Let's begin with His99, the middle histidine of the triad that gives the HIT family its name. Our target is a bacterial HIT-like protein, and His99 lies in one of its loops, with His101 on the strand just beyond.

Here is the target: MDGRCLFCDMVSGAVRAKFVYEDESVFVIRDIAPQAPVHLLVIPKEHVEPASSVQNPGVWSKVLDCAVRTAASLGLDREGYRLVINCGAGAGQTIPHLHIHLLAGRSFRWPPG

And here is our starting design, a 73-residue minibinder: SNLSPEEKVNAFADLVIKGYRENGQDLSILLMYWFAEFQKEIDKSPKVLAAFKRGFEKIKKKTGLNSSVEDFL

Co-folded model of the target and the binder:
Amino acid sequence: MDGRCLFCDMVSGAVRAKFVYEDESVFVIRDIAPQAPVHLLVIPKEHVEPASSVQNPGVWSKVLDCAVRTAASLGLDREGYRLVINCGAGAGQTIPHLHIHLLAGRSFRWPPG
Amino acid sequence: SNLSPEEKVNAFADLVIKGYRENGQDLSILLMYWFAEFQKEIDKSPKVLAAFKRGFEKIKKKTGLNSSVEDFL
């Protein structure tokens, strides 16, 4: 990947995307290679690299609130869902732009991974 | 390049398959880059759109992907 960020390009309109949800701070898209019957990506519009580099705690409140609200709007509270943030290559982060995986629609095992 | 746009779409689809299967790369990311590269050509050329759909079906068969191409289009 060059210095181009796919998620930033979706925000600017340089890459076309189908938003499940969008406001001034956050957007939600479907993961095109889903790992669960429901697999959404909840993404801050601000380019923030790995979770450990987030300086503004307002980013966390906006993305987590959006993730929980999106799960509720889809009726996922009763069956449950899993939120995953991958930080760093060892956890499988491949785009250096913060995003939360919202996974639902099947049972998830413990431990994760 | 000597390749037509539809030939480039198919060649890039082979790179998606290789990146996923041989290099352990994130399939979702590879698919997004593939679409981003050809989105304008898809919008203006029925031949490129058809090639993209064929490439998507090849990727599904080779990777087990269970998504619909309509999720992009």

The binder meets the target through its second helix and the loops on either side. Every structure and every effect we discuss is a computational prediction, judged at the binding interface, and none is a measurement. At each step we mutate the best design so far and compare the variant with it.

## Step 1: F72L

We start in the binder's tail, where Phe72 rests against the target's Ile32. F72L in the binder is expected to raise affinity for the target, so we keep it.

Leucine holds the same contact. Elsewhere, the binder's Ser28 and Met32 now engage Ile32 too, and its Glu37 forms a salt bridge with the target's Arg4. Perhaps the smaller side chain lets the helix settle more closely around Ile32.

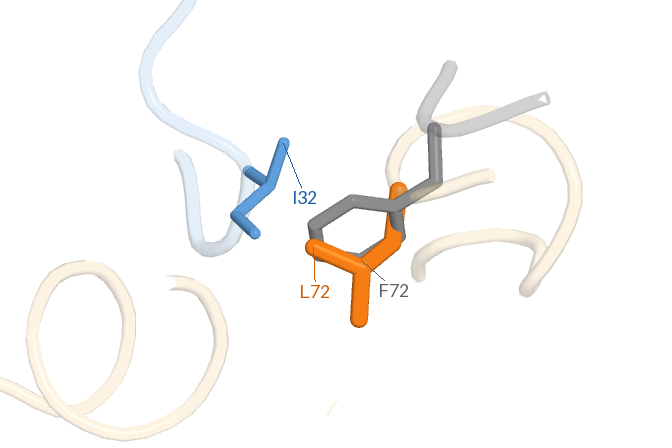
F72L beside the target's Ile32, with the old side chain in gray, the new one in orange and target residues in blue. Dashes in these pictures mark polar contacts in a single prediction; the description keeps to bonds found in a majority of the models.

## Step 2: Q39F and D43Y

On the binder's helix, Gln39 hydrogen bonds to the backbone of the target's Ala14 and Arg16, and Asp43 forms a salt bridge with Arg16. Predicted affinity following Q39F and D43Y turns out much lower, and we discard the pair.

Phe39 lies against Val15 and Arg16, and Tyr43 hydrogen bonds to Arg16, while the binder's Phe35 loses its hold on that arginine. The rings apparently cannot replace the backbone hydrogen bonds and the charge pair, though we cannot divide the blame between the mutations.

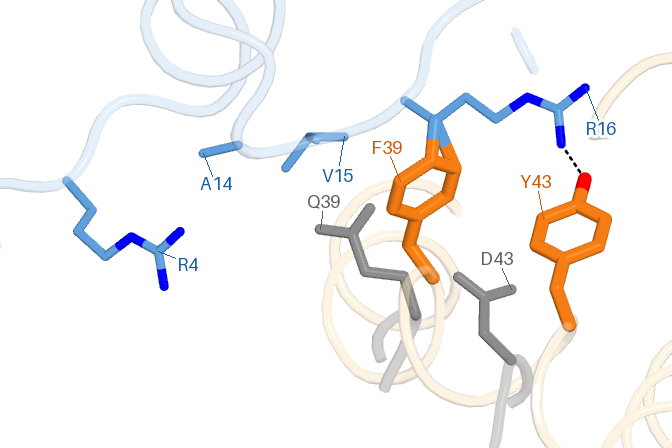
Q39F and D43Y with the target's Ala14, Val15 and Arg16.

## Step 3: S28G

The binder's Ser28, early in the helix, hydrogen bonds to the target's Asp31 and to the backbone of Ile32. For variant S28G, the prediction is a gain in affinity, and it becomes the best design so far.

Glycine only grazes Asp31, Ile32 and Ala33, and the salt bridge to Arg4 disappears as well. But the binder's Leu30 now reaches the target's Thr94, and its Tyr33 reaches Ile95. Removing the side chain may let the helix seat better, and that seems to outweigh the lost polar contacts.

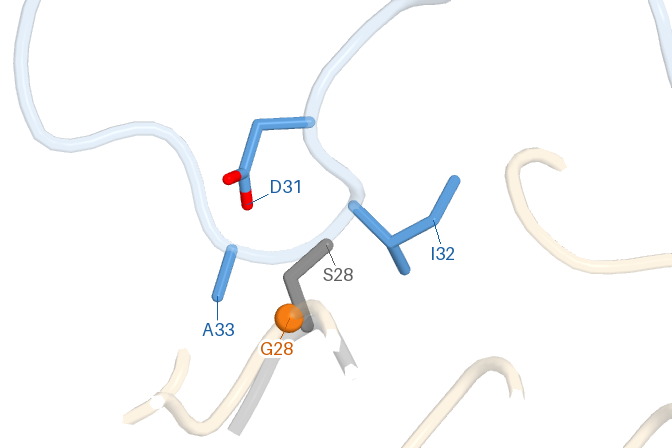
S28G next to the target's Asp31, Ile32 and Ala33.

## Step 4: I29R

Next door, the binder's Ile29 nestles among the target's Phe7, Thr94 and Ile95. The I29R variant shows reduced binding in the model, so isoleucine stays.

Arginine gains a salt bridge with Asp31 but gives up Phe7, and the binder's Gln25 slips off Thr94. The likely problem is putting a charge into largely hydrophobic surroundings, at a cost the salt bridge does not repay.

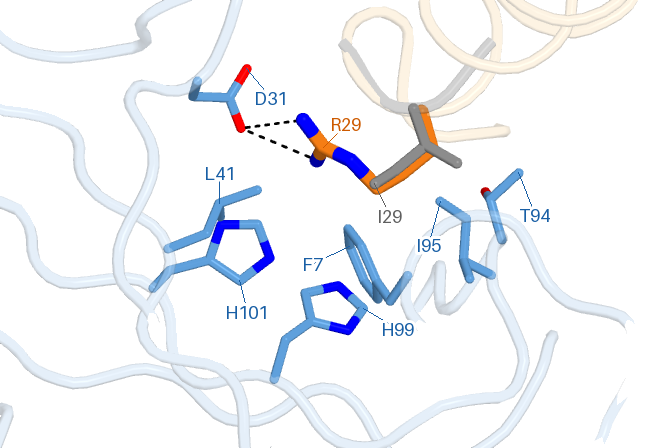
I29R among target residues including Phe7, Asp31, Thr94 and Ile95.

## Step 5: D71Y

Back in the tail, the binder's Asp71 just brushes the target's Lys18 and Ile32. D71Y is expected to lower affinity for the target, and we leave it behind.

Tyrosine brushes the same residues just as lightly. The contacts do not explain this loss.

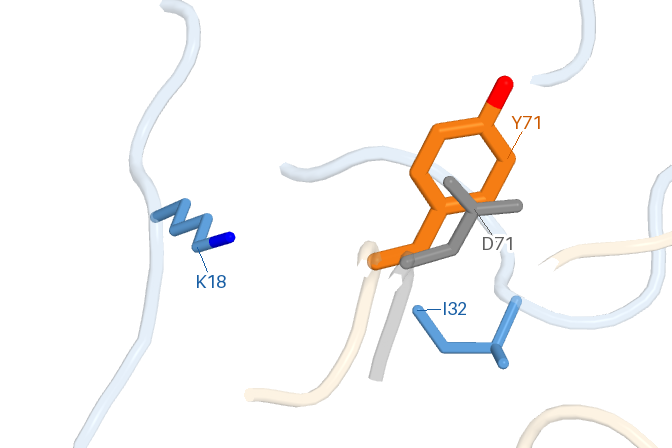
D71Y near the target's Lys18 and Ile32.

## Step 6: L27M and A36K

Both positions are on the binder's helix: Leu27 leans on the target's Ala33, and Ala36 on Val15. Computed affinity following L27M and A36K comes out lower, so neither is kept.

Met27 still meets Ala33, and Lys36 adds a contact with Leu6 and a salt bridge with Asp9. However, the binder's Leu30 leaves Thr94 and its Tyr33 leaves Met1. The longer side chains may disturb how the helix sits, but either mutation could be responsible.

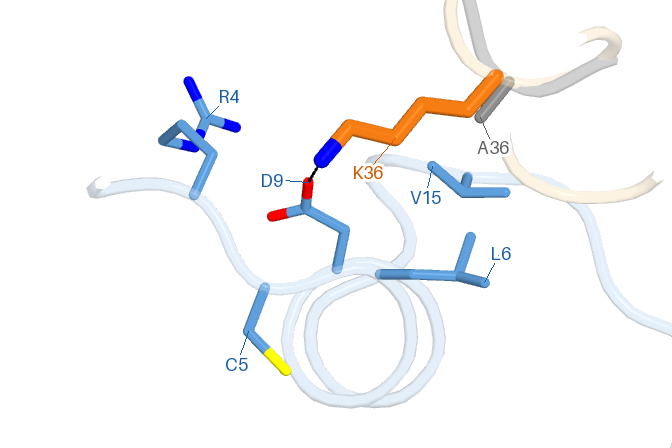
A36K with the target's Leu6, Asp9 and Val15.

## Step 7: D26E and Y33M

The binder's Asp26, in the loop before the helix, makes a backbone hydrogen bond to the target's Thr94 and sits near the like charge of Asp31. Tyr33, on the helix, covers the target's Met1, Leu6 and Ile95. With D26E and Y33M we see a predicted affinity gain, and both are carried forward.

Glutamate is just one methylene longer, yet it now hydrogen bonds to Asn86, Thr94, His99 and His101. Met33 retains Leu6 and Ile95, and the binder's Ile29 adds His99, although its Leu31, Phe35 and Glu70 lose contacts. The extra reach plausibly brings the carboxylate into a pocket rich in hydrogen bond donors, but this step cannot separate that from the effect of Met33.

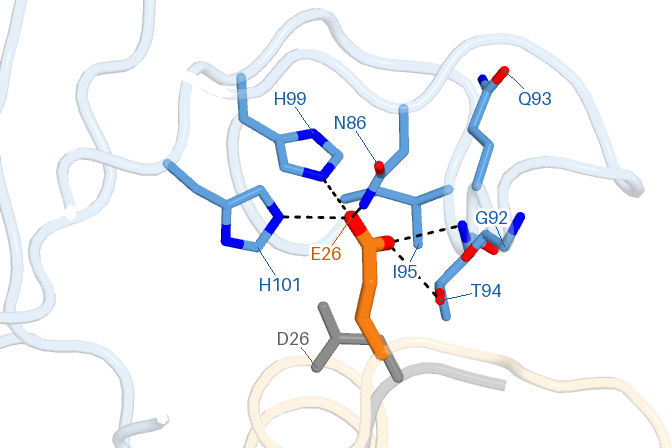
D26E with the target's Asn86, Thr94, His99 and His101.

## Step 8: L31R

Leu31, on the binder's helix, now makes only glancing contact with the target's Ile32 and Ala33. The L31R variant shows sharply reduced predicted binding, and we drop it.

Arginine lies along Ile32 and hydrogen bonds to its backbone, but the binder's Leu65 comes away from Ala33. A long, charged side chain may disrupt the hydrophobic meeting of helix, tail and target. A residue with little direct contact can still be hard to replace.

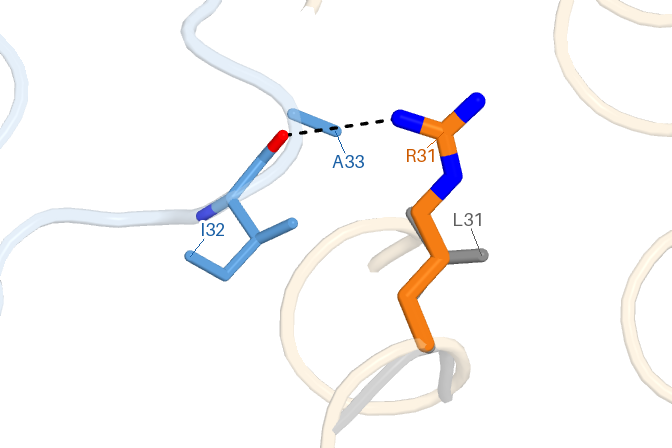
L31R beside the target's Ile32 and Ala33.

## Step 9: F35Y

One helical turn along, the binder's Phe35 scarcely reaches the target's Arg16. F35Y is expected to leave affinity essentially intact, and we stay with phenylalanine.

The tyrosine does hydrogen bond to Arg16. If that bond is exposed, it may merely replace one that water was already making.

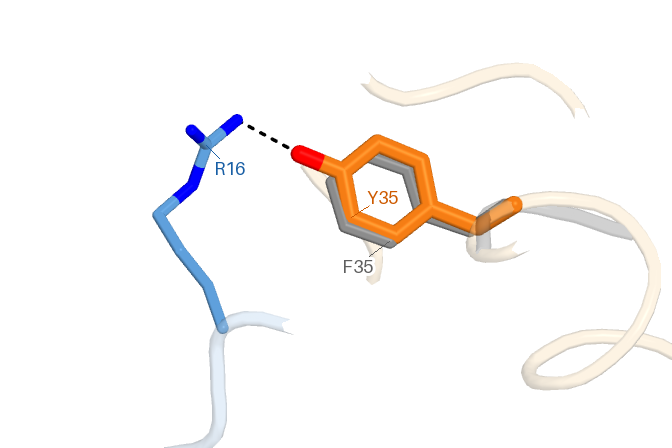
F35Y and the target's Arg16.

## Step 10: Q25E

Gln25, in the binder's loop before the helix, rests on the target's Thr94. Modelled affinity following Q25E is about the same, so the best design so far stands.

Glutamate rests on Thr94 in the same way. The two side chains are similar in shape, and the added charge finds no partner.

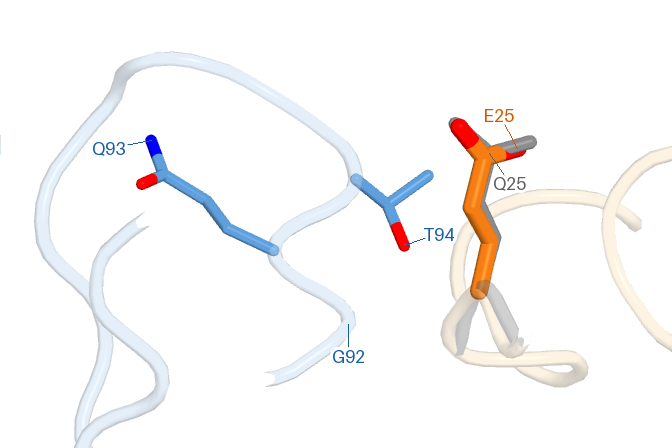
Q25E by the target's Gly92, Gln93 and Thr94.

## Step 11: E26N and G28R

The binder's Glu26 bonds to the target's Asn86, Thr94, His99 and His101, while Gly28 sits lightly by Asp31, Ile32 and Ala33. The variant with E26N and G28R gives a large predicted loss of affinity and is set aside.

The whole pose shifts. Asn26 keeps only a packing contact with Thr94, Arg28 forms a salt bridge with Asp31, and the binder's Ile29 loses Phe7 and His99. Both the missing hydrogen bonds and the bulk at position 28 could contribute.

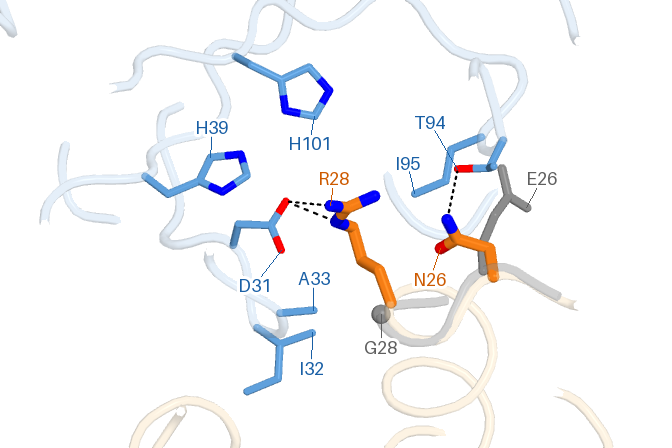
E26N and G28R, with the old binder laid onto the new pose, near the target's Asp31, Ile32, Thr94 and His101.

## Step 12: F35W and D43G

We return to the target's Arg16, which the binder's Phe35 skims and its Asp43 holds in a salt bridge. The variant carrying F35W and D43G shows roughly unchanged binding in the prediction, and we do not adopt it.

Gly43 has no steady contact, and Gln39 loses its bond to the Arg16 backbone. Meanwhile Trp35 covers Val15 and Arg16, and the binder's Leu73 picks up a backbone hydrogen bond to Arg16. Gains may be cancelling losses, or the salt bridge may simply be worth little.

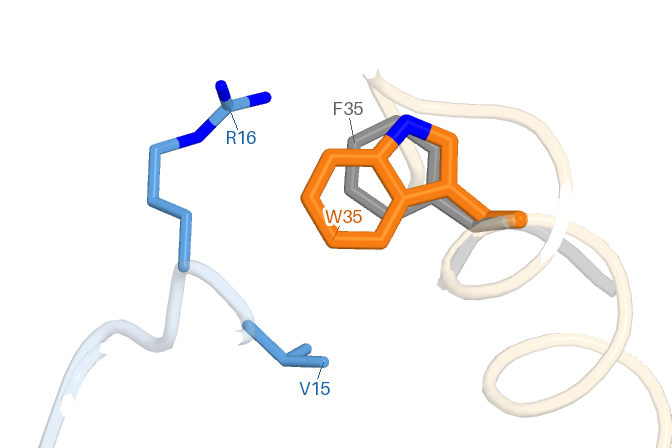
F35W with the target's Val15 and Arg16.

## Step 13: Q25E and E26S

Here the binder's Gln25 lies on the target's Thr94, and Glu26 reaches past it to Asn86 and the histidines. Together, Q25E and E26S are expected to lower affinity greatly, so we keep neither.

Glu25 stays on Thr94, Ser26 retains only the backbone hydrogen bond, and the binder's Ile29 loses Phe7. Since Q25E alone made little difference, the evidence points to E26S. Serine is presumably too short, and a glutamate next door does not stand in for Glu26.

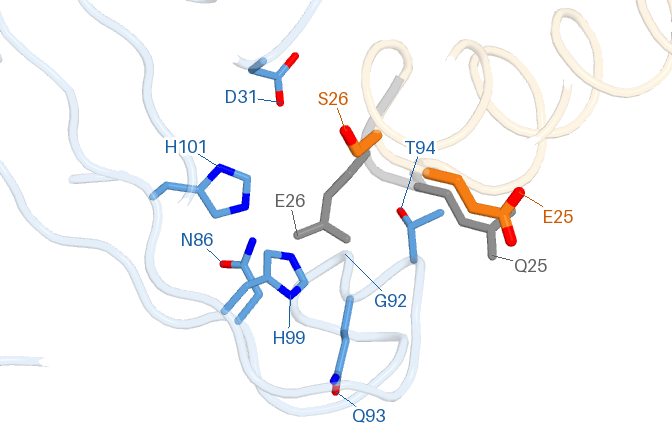
E26S and Q25E with the target's Asn86, Thr94, His99 and His101.

## Step 14: E26M and L73K

We change the binder's Glu26, with its bonds in the histidine pocket, along with the terminal Leu73, which hardly touches the target's Arg16. Predicted affinity following E26M and L73K turns out far lower, and the pair is discarded.

Methionine reaches His101 and keeps the backbone bond to Thr94, but makes no side-chain hydrogen bonds. The binder's Ile29 again loses Phe7, and Lys73 only grazes Lys18. This suggests that length without polarity is not enough at position 26, though the lysine may share the blame.

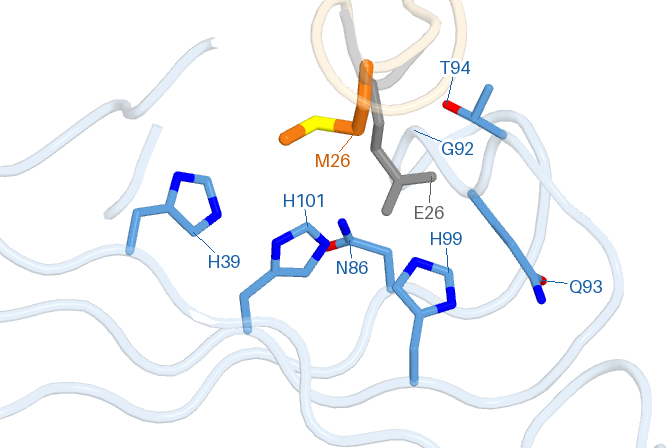
E26M with the target's Asn86, Thr94, His99 and His101.

## Step 15: E26S and D43A

Now we replace two of the binder's acids: Glu26, bonded in the target's histidine pocket, and Asp43, paired with Arg16. For E26S with D43A, the prediction is a loss of affinity, and both acids stay.

Ser26 again keeps just the backbone bond to Thr94. Ala43 makes no lasting contact, and Gln39 lets go of the Arg16 backbone. The emptied pocket is a likely cause, but the drop is milder than in step 13, so losing the salt bridge does not obviously add to it.

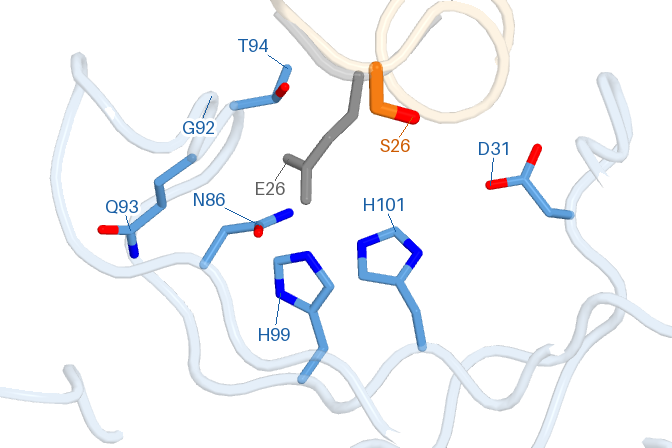
E26S near the target's Asp31, Asn86, Thr94, His99 and His101.

## Step 16: E37N

Glu37, on the binder's helix, makes only a faint contact with the target's Met1. The E37N variant shows much the same computed binding, and we retain glutamate.

Asparagine is equally marginal against Met1. With the earlier salt bridge to Arg4 already gone, the charge seems to have little to do.

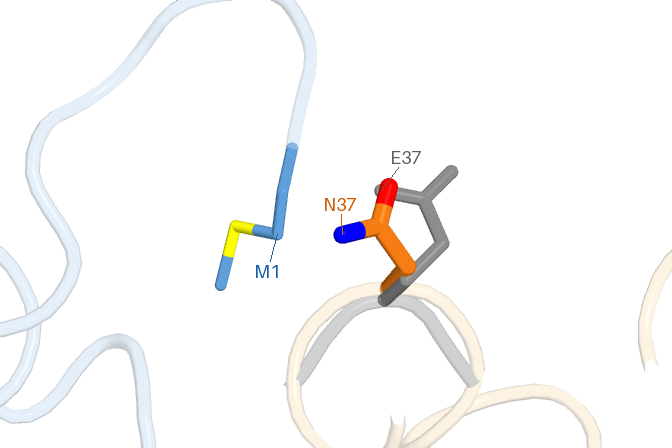
E37N and the target's Met1.

## Step 17: D71L

In the binder's tail, Asp71 now just skims the target's Ile32. D71L is expected to leave affinity about where it is, so it is not carried forward.

Leucine does settle against Ile32, but that extra contact at the rim appears to add little. Since leucine is tolerated, the earlier loss with tyrosine probably was not just a matter of removing the charge.

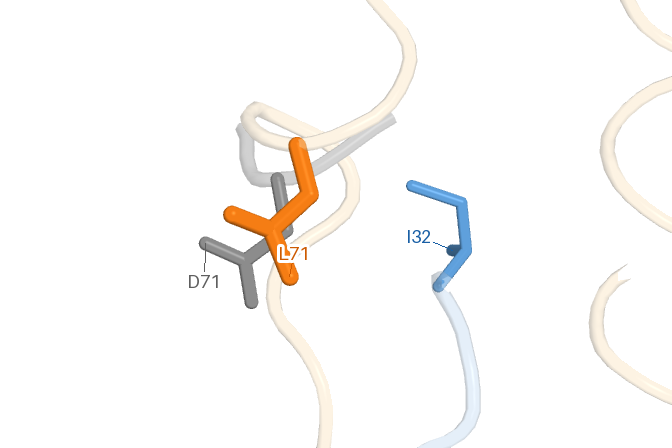
D71L beside the target's Ile32.

## Step 18: E37D

We shorten the binder's Glu37, which lies at the fringe of the target's Met1. Predicted affinity following E37D is essentially unchanged, and the best design so far stays as it is.

Aspartate has no steady contact with the target. Around Ile32, the binder's Leu31 and Asp71 move in as Met32 moves off, with no apparent net effect. Position 37 again looks peripheral.

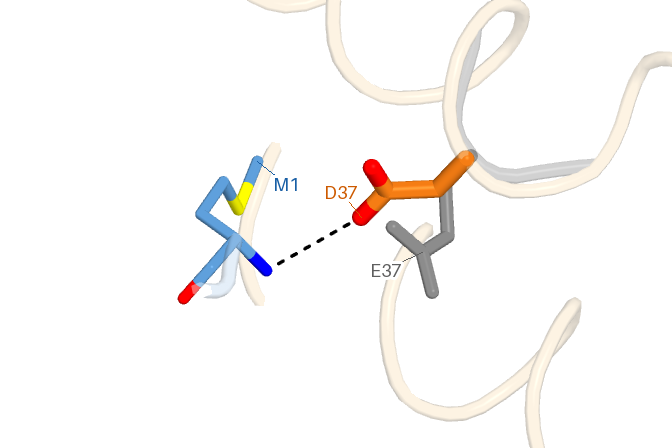
E37D and the target's Met1.

## The final design

The best design overall comes from step 7 and carries F72L, S28G, D26E and Y33M. It is predicted to bind far better than the starting design, and its modelled interface is a confident one.

Here is its sequence: SNLSPEEKVNAFADLVIKGYRENGQELGILLMMWFAEFQKEIDKSPKVLAAFKRGFEKIKKKTGLNSSVEDLL

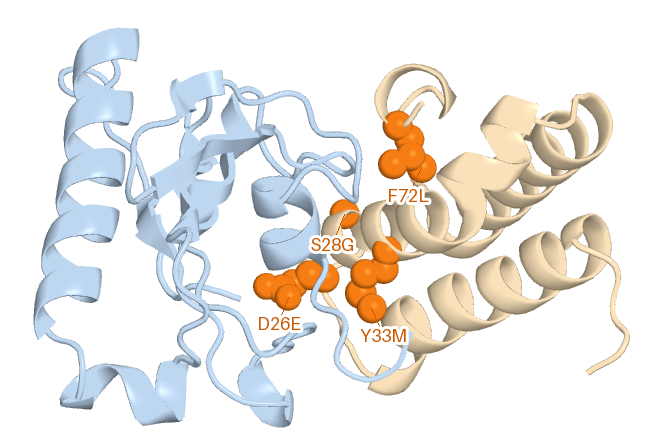
The final complex, with the target in pale blue, the binder in pale orange and the side chains that differ from the start as orange spheres.

So what does this target want from a binder? The predictions favor a glutamate at binder position 26, long and polar enough to bond with the target's Asn86, Thr94, His99 and His101. Every variant that replaced it with a shorter or nonpolar residue fared worse, although each carried a second mutation.

Around that anchor, they favor hydrophobic side chains on the binder: Ile29 against the target's Phe7 and Ile95, Met32 and Met33 against Leu6, Leu27 and Leu65 on Ala33, and Leu72 on Ile32. Glycine is preferred at position 28, and a small Ala36 sits on Val15. At the far end of the helix, the binder's Gln39 and Asp43 offer polar partners to the target's Ala14 backbone and Arg16, though Asp43 looks replaceable when position 35 is tryptophan.

The predictions argue against arginine at binder positions 29 and 31, tyrosine at 71, and aromatic rings at 39 and 43 together. Positions 25, 35 and 37 tolerate the changes tried without any gain. Above all, they favor a helix that seats well over one that collects polar contacts: the variants with new salt bridges from positions 28, 29 and 36 are all predicted to bind more weakly.